# Designing a minibinder against leucine-rich repeat-containing protein 7

Target sequence: MTTKRKIIGRLVPCRCFRAEEEVISVLDYSHCSLQHVPKEVYSFERSLEELYLDANQIDELPKPLFGCQALRKLSVPDNDLSSLPTTIASLVNLRELDISKNGKHSTCECRA

Starting binder: QDSLTITESDLRELYEIAKERGAETKEEYRELLRDFFKSPMSDKFLDSLVEVIMAMIERYKKRNQ

Modelled complex:
Amino acid sequence: MTTKRKIIGRLVPCRCFRAEEEVISVLDYSHCSLQHVPKEVYSFERSLEELYLDANQIDELPKPLFGCQALRKLSVPDNDLSSLPTTIASLVNLRELDISKNGKHSTCECRA
Amino acid sequence: QDSLTITESDLRELYEIAKERGAETKEEYRELLRDFFKSPMSDKFLDSLVEVIMAMIERYKKRNQ
């Protein structure tokens, strides 16, 4: 009796048919200790409408993010952004941008 | 409270203020944004915000024609 089963890969790599396609319009990565915008965000560039990156350690918004033309809300409060890329303006549907609490500290908080 | 949220109504308000003042340069918008947002900002962050806001206002104008 040596039945050995491994569950390998819950997702089928090919998505060429129409059965129950997943439509992602909202992604919430709040409080995920991120240092970079997750690459999976760009897989939904045609459908993503709201992106929440609240309370992470992101220090830049990369150019691929601005290919998400359906985006209408971008929330990146409480991160480490020191400047904003002007490409944000290319998001023609953007109606709400939250960038509160970014670039707030110019000096390192040091503890002995 | 360091709230820096930019909505479509904020863009409308900024656009109207800029029209009243005849603001067209980055320096003029810089002063508008400093007065409009109460959050403290570094000079670099403010400068980048000015460019973003000016471009967003231009988009807002086209959407509302």

All structures and binding outcomes here were predicted by computation, and none was measured.

## Step 1: R63W

The binder's R63, in helix 3, hydrogen-bonded to the backbone of target V92 and lay near the like charge of target R95. Scoring R63W suggested essentially unchanged binding, so the starting design remained the incumbent. Tryptophan made no lasting contact. Losing the bond may have offset relief from repulsion, or neither mattered much.

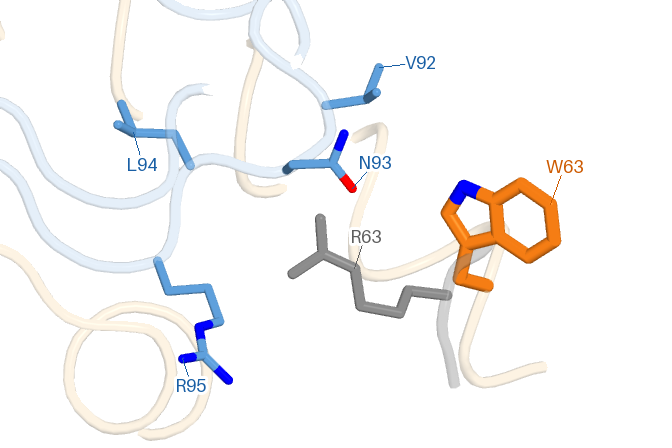
R63W near target V92 and R95, with the old side chain gray, the new one orange and target residues blue. These views use one predicted model apiece and draw its polar contacts as dashes; a bond that most other predictions lack is treated as absent in the text.

## Step 2: R59I

Here R59I was examined, replacing a helix 3 arginine that hydrogen-bonded to the backbone of target L91 and rested against V92. Predicted binding was about the same, and the incumbent stayed. Isoleucine touched target A89 instead, so the arginine's bond appeared dispensable.

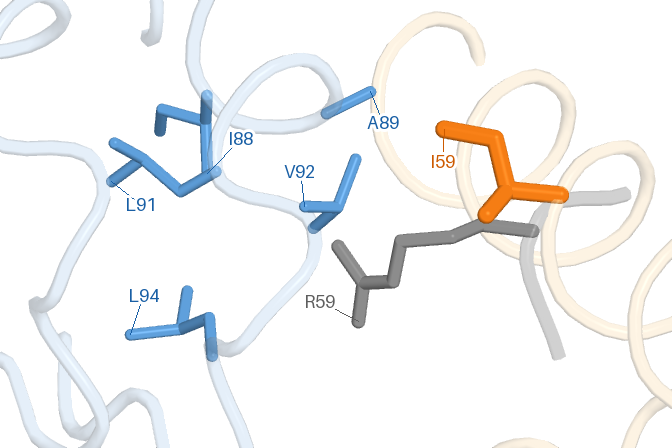
R59I beside target A89, L91 and V92.

## Step 3: E8D and F45H

The binder's E8, in helix 1, shared a backbone hydrogen bond with target R95, while F45, in helix 3, lay against target S82, S83, L84, I99 and N102. The E8D/F45H variant was predicted to bind far less strongly than the incumbent and was dropped. It could not be placed reliably on the target. Smaller, more polar histidine may have filled the phenylalanine's site poorly, but E8D could also have contributed.

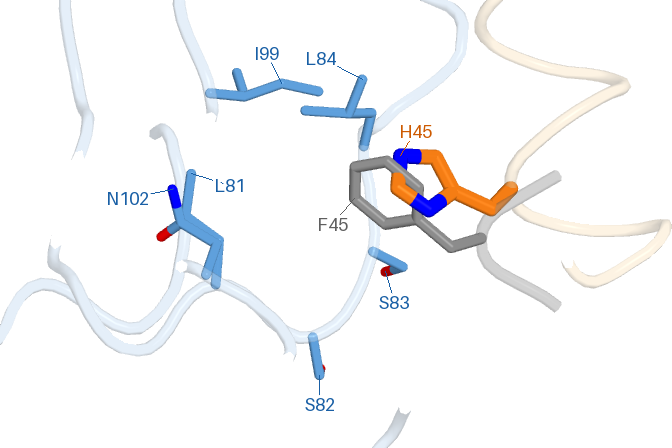
F45H with target S82, S83, L84, I99 and N102.

## Step 4: D10V

The binder's D10, in helix 1, had no persistent contact with the target. The D10V change seemed to help predicted binding, and this variant became the incumbent. Valine did not engage the target either, so the contacts left the gain unexplained.

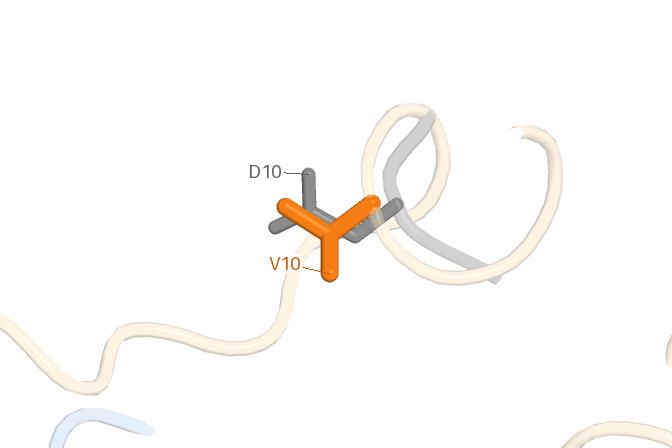
D10V, with no target residue near enough to show.

## Step 5: L4E and S42L

Both replacements fell in binder loops. L4 touched target I99 and S100 and hydrogen-bonded to both through its backbone, while S42 shared a backbone bond with target G103. Scoring L4E with S42L suggested far poorer binding, and both were discarded.

Those bonds disappeared, leaving E4 against S100 and L42 against I99. A charge beside nonpolar I99 may have been unfavorable, or leucine may have reshaped the other loop. The two effects were not separated.

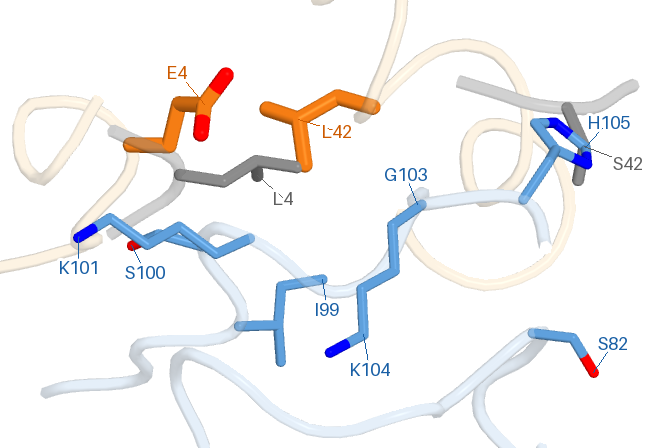
L4E and S42L near target I99, S100 and G103.

## Step 6: R59W

Here R59W was examined. In the incumbent, R59 touched target V92 and hydrogen-bonded to the backbone of A89. Predicted binding was diminished, and arginine stayed. Tryptophan reached target A89, L91 and V92 but lost the bond. Since isoleucine had been tolerated without such a bond, the ring's bulk was the likelier problem.

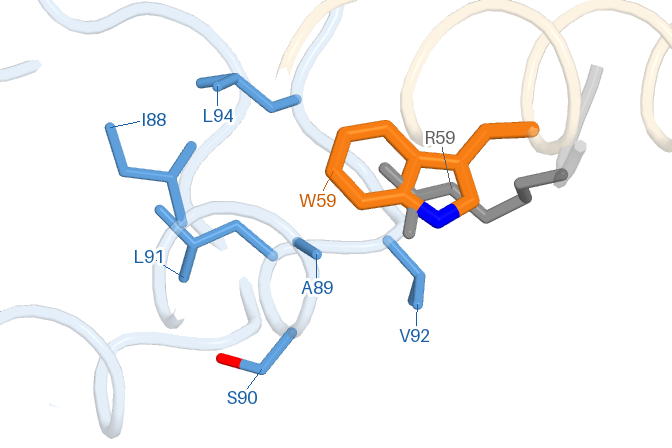
R59W beside target A89, L91 and V92.

## Step 7: I6R

The binder's I6, in its strand, paired with target L97 through a backbone hydrogen bond and also nestled against it. The I6R variant was predicted to bind far less strongly than the incumbent and was set aside. Arginine held no contact, and the binder's L4 lost its bonds to target I99 and S100. A long, charged side chain at this nonpolar spot probably disrupted the strand pairing.

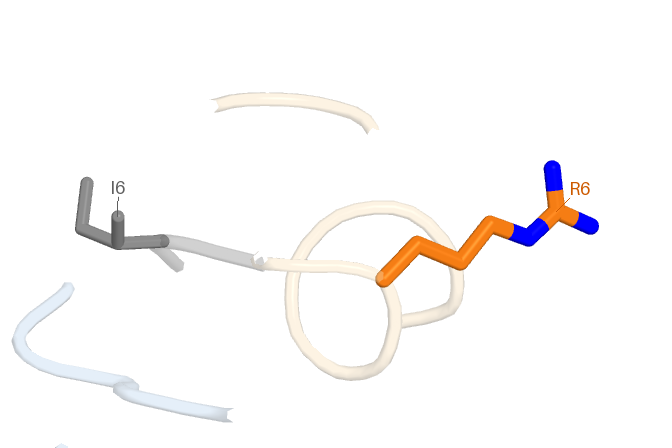
I6R, with the earlier binder superimposed on the new pose and no target residue in range.

## Step 8: L4I and S48W

L4I altered the binder residue lying against target I99 and S100. S48W replaced a helix 3 serine that touched target S83 and L84 and hydrogen-bonded to the L84 backbone. The changes seemed to hurt predicted binding greatly, and neither was kept.

I4 retained both backbone bonds but no longer rested on S100. W48 reached I99 but lost the bond to L84, and the binder's S42 let go of target G103. Crowding by tryptophan was plausible, though not isolated.

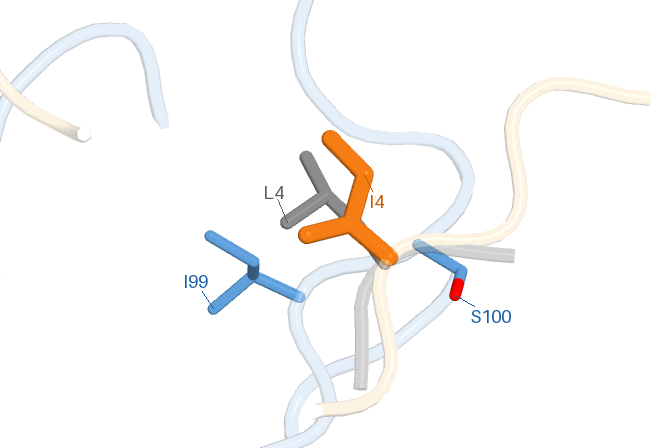
L4I beside target I99 and S100.

## Step 9: S48Y and A55I

In binder helix 3, S48 supplied the bond to target L84, while A55 only grazed target A89. Scoring S48Y with A55I suggested much poorer binding, so the incumbent stood.

I55 settled against A89. Y48 still touched S83 and L84, but the bond to L84 and the binder's S42 bond to G103 were again lost. This repetition hinted that position 48 suited a small hydrogen-bonding residue, although both aromatic trials included a second replacement.

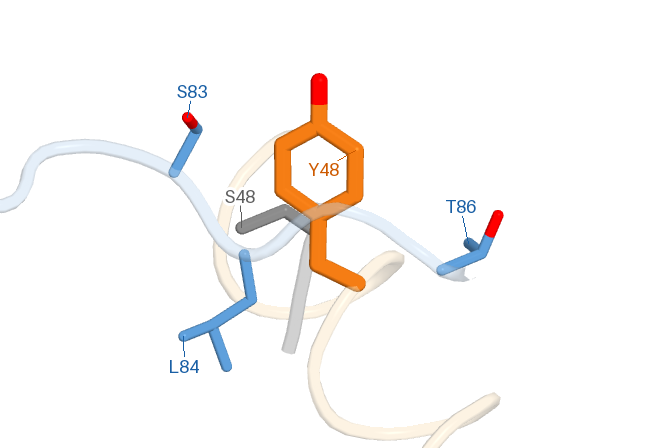
S48Y beside target S83, L84 and T86.

## Step 10: Q1M and I6Q

Here Q1M and I6Q were examined together. The binder's terminal Q1 touched target K101, and I6 paired with target L97. Predicted binding fell sharply, and the pair was rejected. Neither new residue maintained a contact, and L4 again lost its bonds to the target. The resemblance to I6R pointed toward polar glutamine as the cause, without excluding Q1M.

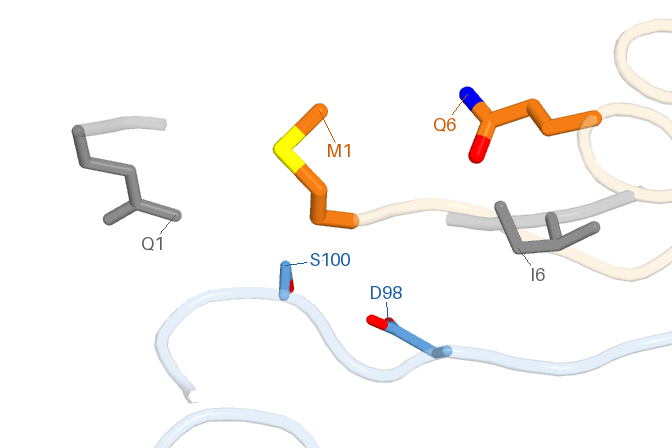
Q1M and I6Q with target D98 and S100, the earlier binder superimposed on the new pose.

## Step 11: T5S and M41L

The binder's strand residue T5 lay across target E96 and D98, while its loop residue M41 brushed target G103 and H105. The T5S/M41L variant was predicted to bind less strongly than the incumbent and was not retained. S5 touched only D98, and L41 had no regular partner. Removing threonine's methyl group may have weakened strand packing, though M41L could have shared the cost.

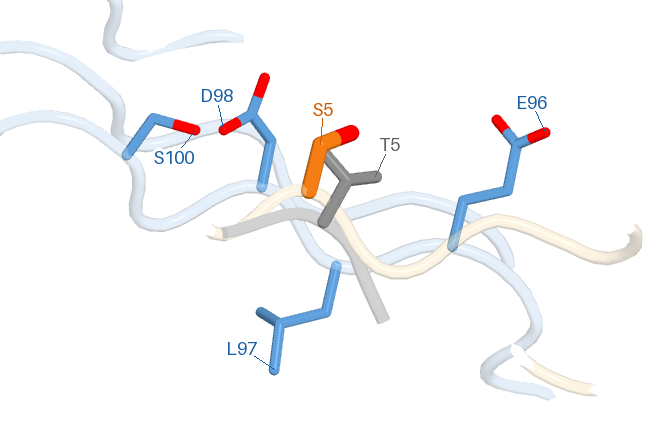
T5S near target E96, L97, D98 and S100.

## Step 12: L49W

The binder's L49, in helix 3, sat against target L84. The L49W change seemed to hurt predicted binding, so leucine stayed. Tryptophan added contact with target I99, but the binder's L4 stopped resting on S100, and T5 and T7 left E96. The larger ring probably nudged the neighboring strand.

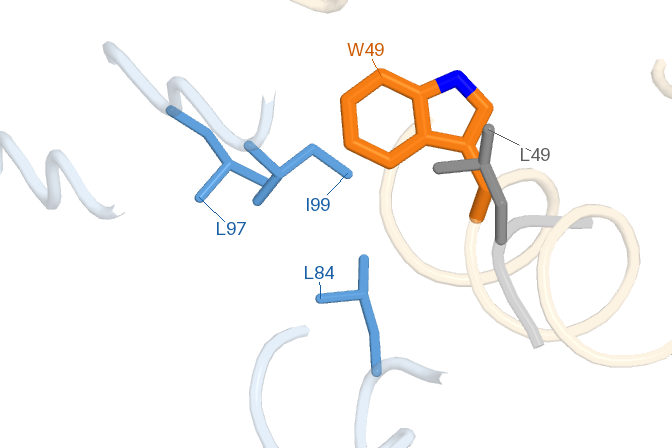
L49W beside target L84, L97 and I99.

## Step 13: S3N

The binder's loop residue S3 only skimmed target S100. Scoring S3N suggested little change in binding, and the incumbent remained. Asparagine was equally peripheral, which probably explained the tolerance.

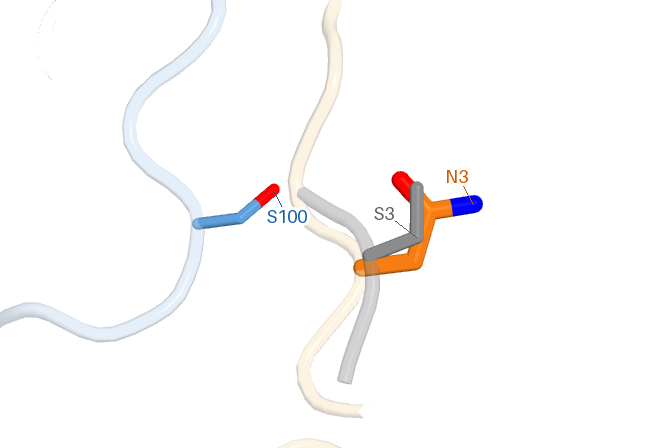
S3N near target S100.

## Step 14: I6F

Here I6F was examined, at the binder position paired with target L97. Predicted binding was reduced, and isoleucine was retained. Phenylalanine preserved the backbone bond and touched both L97 and I99, but binder residues 4, 5 and 7 each lost a contact. A nonpolar ring apparently sustained the pairing while fitting less well than compact, strand-favoring isoleucine.

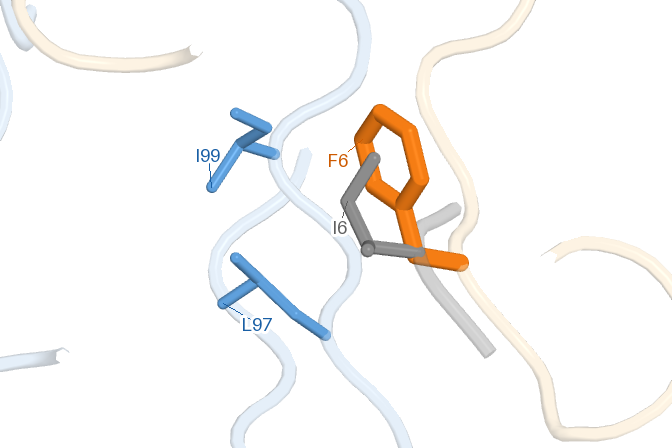
I6F beside target L97 and I99.

## Step 15: I6Y and E8D

In the incumbent, I6 paired with target L97 and E8 formed a salt bridge with target R95. The I6Y/E8D variant was predicted to bind far less strongly and was dropped. Both interactions survived, while the binder's T5 lost contact with target D98. Tyrosine's bulk or aspartate's shorter reach may have mattered, but the contacts hardly explained so large a fall.

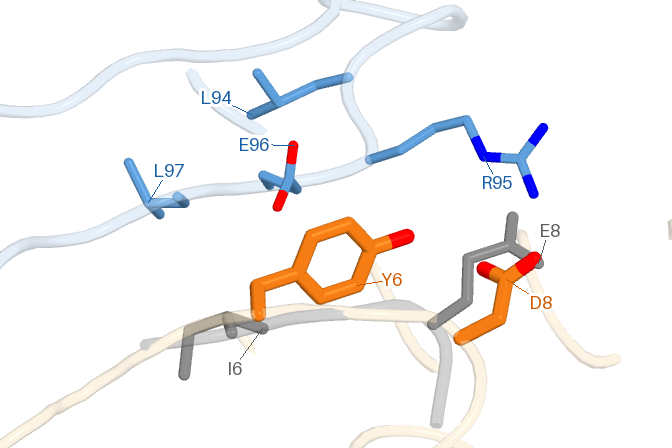
I6Y and E8D near target R95, E96 and L97.

## Step 16: D2G and R59N

The binder's loop residue D2 lightly met target S100 and K101, while R59 bonded to target A89 and touched V92. The D2G and R59N changes together seemed to do little to predicted binding and were not adopted. G2 stayed marginal, and N59 kept only the V92 contact, again suggesting that the arginine's bond was optional.

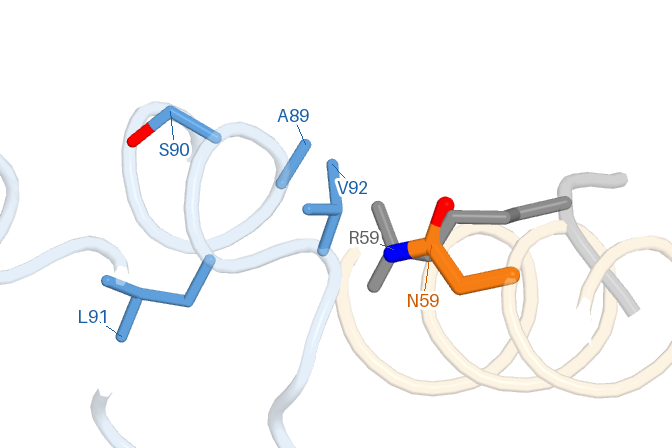
R59N beside target A89, L91 and V92.

## Step 17: P40F

The binder's loop residue P40 made only glancing contact with target G103. Scoring P40F suggested far poorer binding, so proline stayed. Phenylalanine found no stable partner, and the binder's L4 lost its packing against S100. These small shifts did not account for the loss; proline's rigidity may have shaped the loop.

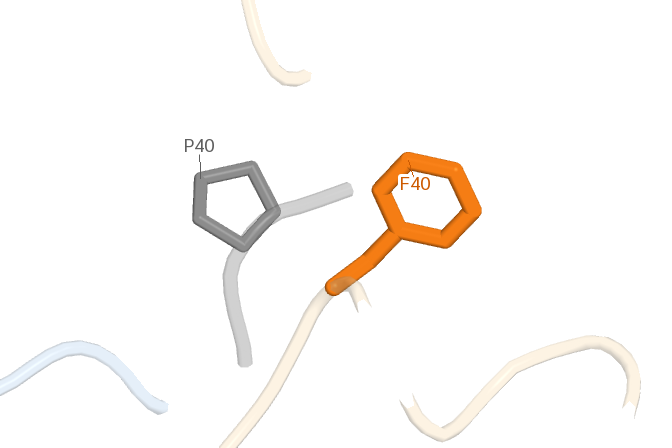
P40F, with no target residue close enough to draw.

## Step 18: D2S and T5I

Here D2S and T5I were examined together. The binder's D2 grazed target S100 and K101, and T5 spanned target E96 and D98. Predicted binding was enhanced, and this variant, which also carried D10V, became the incumbent.

S2 and I5 kept the same partners. New backbone bonds joined binder L4 to target S100 and binder F45 to target S82, while T7 lost contact with E96. Isoleucine may have steadied the strand and covered the nonpolar stems of the acidic side chains, but neither replacement was tested alone.

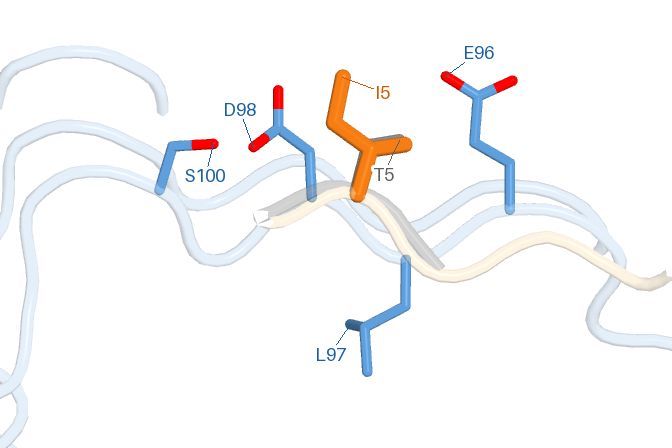
T5I across from target E96, L97, D98 and S100.

## Step 19: I57V

The binder's I57, in helix 3, had no sustained target contact. The I57V variant was predicted to bind about as strongly as the incumbent, which stayed. Valine also made no contact, consistent with a conservative change outside the interface.

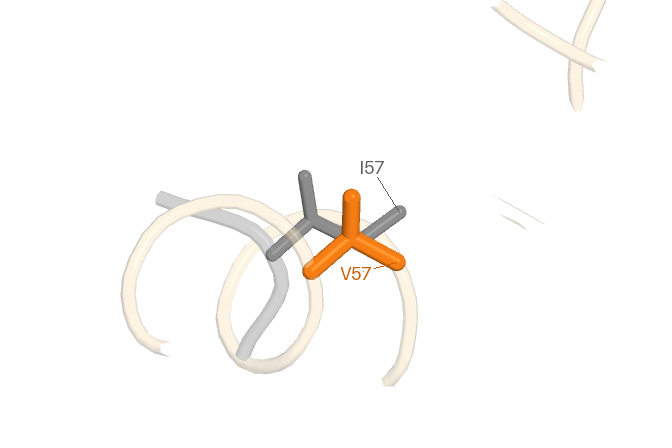
I57V, with no target residue in range.

## What the predictions favored

The best design came from step 18. It carried D2S, T5I and D10V and was predicted to bind far better than the start, with a confidently modelled interface.

Final binder: QSSLIITESVLRELYEIAKERGAETKEEYRELLRDFFKSPMSDKFLDSLVEVIMAMIERYKKRNQ

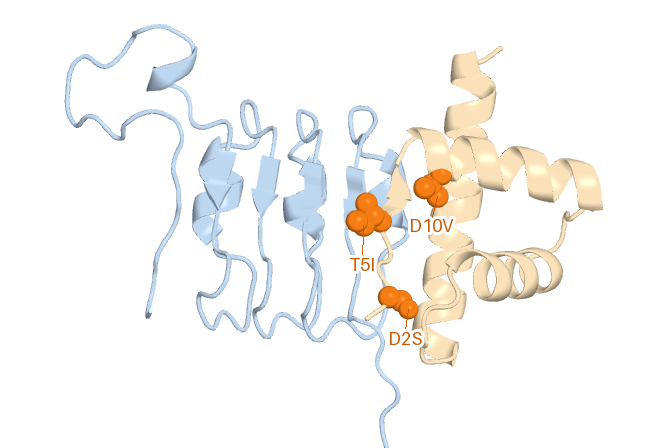
The final complex, with the target pale blue, the binder pale orange and changed side chains as orange spheres.

The predictions favored backbone pairing between binder residues 4–6 and target L97–S100, with leucine at 4, a beta-branched residue at 5 and isoleucine at 6. Charged, polar and aromatic replacements at 6 all fared worse, though some came with a second change.

Helix 3 supplied the other main surface: aromatic F45 against target L81–L84, N102 and G103, small S48 bonding to the L84 backbone, and medium-sized nonpolar L49 beside it. The evidence for positions 4, 5, 45 and 48 came from paired replacements. Binder E51, V52 and M56 touched target T86, I88 and A89, respectively, but were never varied.

Away from close contact, the predictions favored valine at binder position 10 and proline at 40, while positions 3, 57 and 63 tolerated the replacements tried. They argued against large aromatic rings at 6, 49, 59 and probably 48, even when these reached more of the target.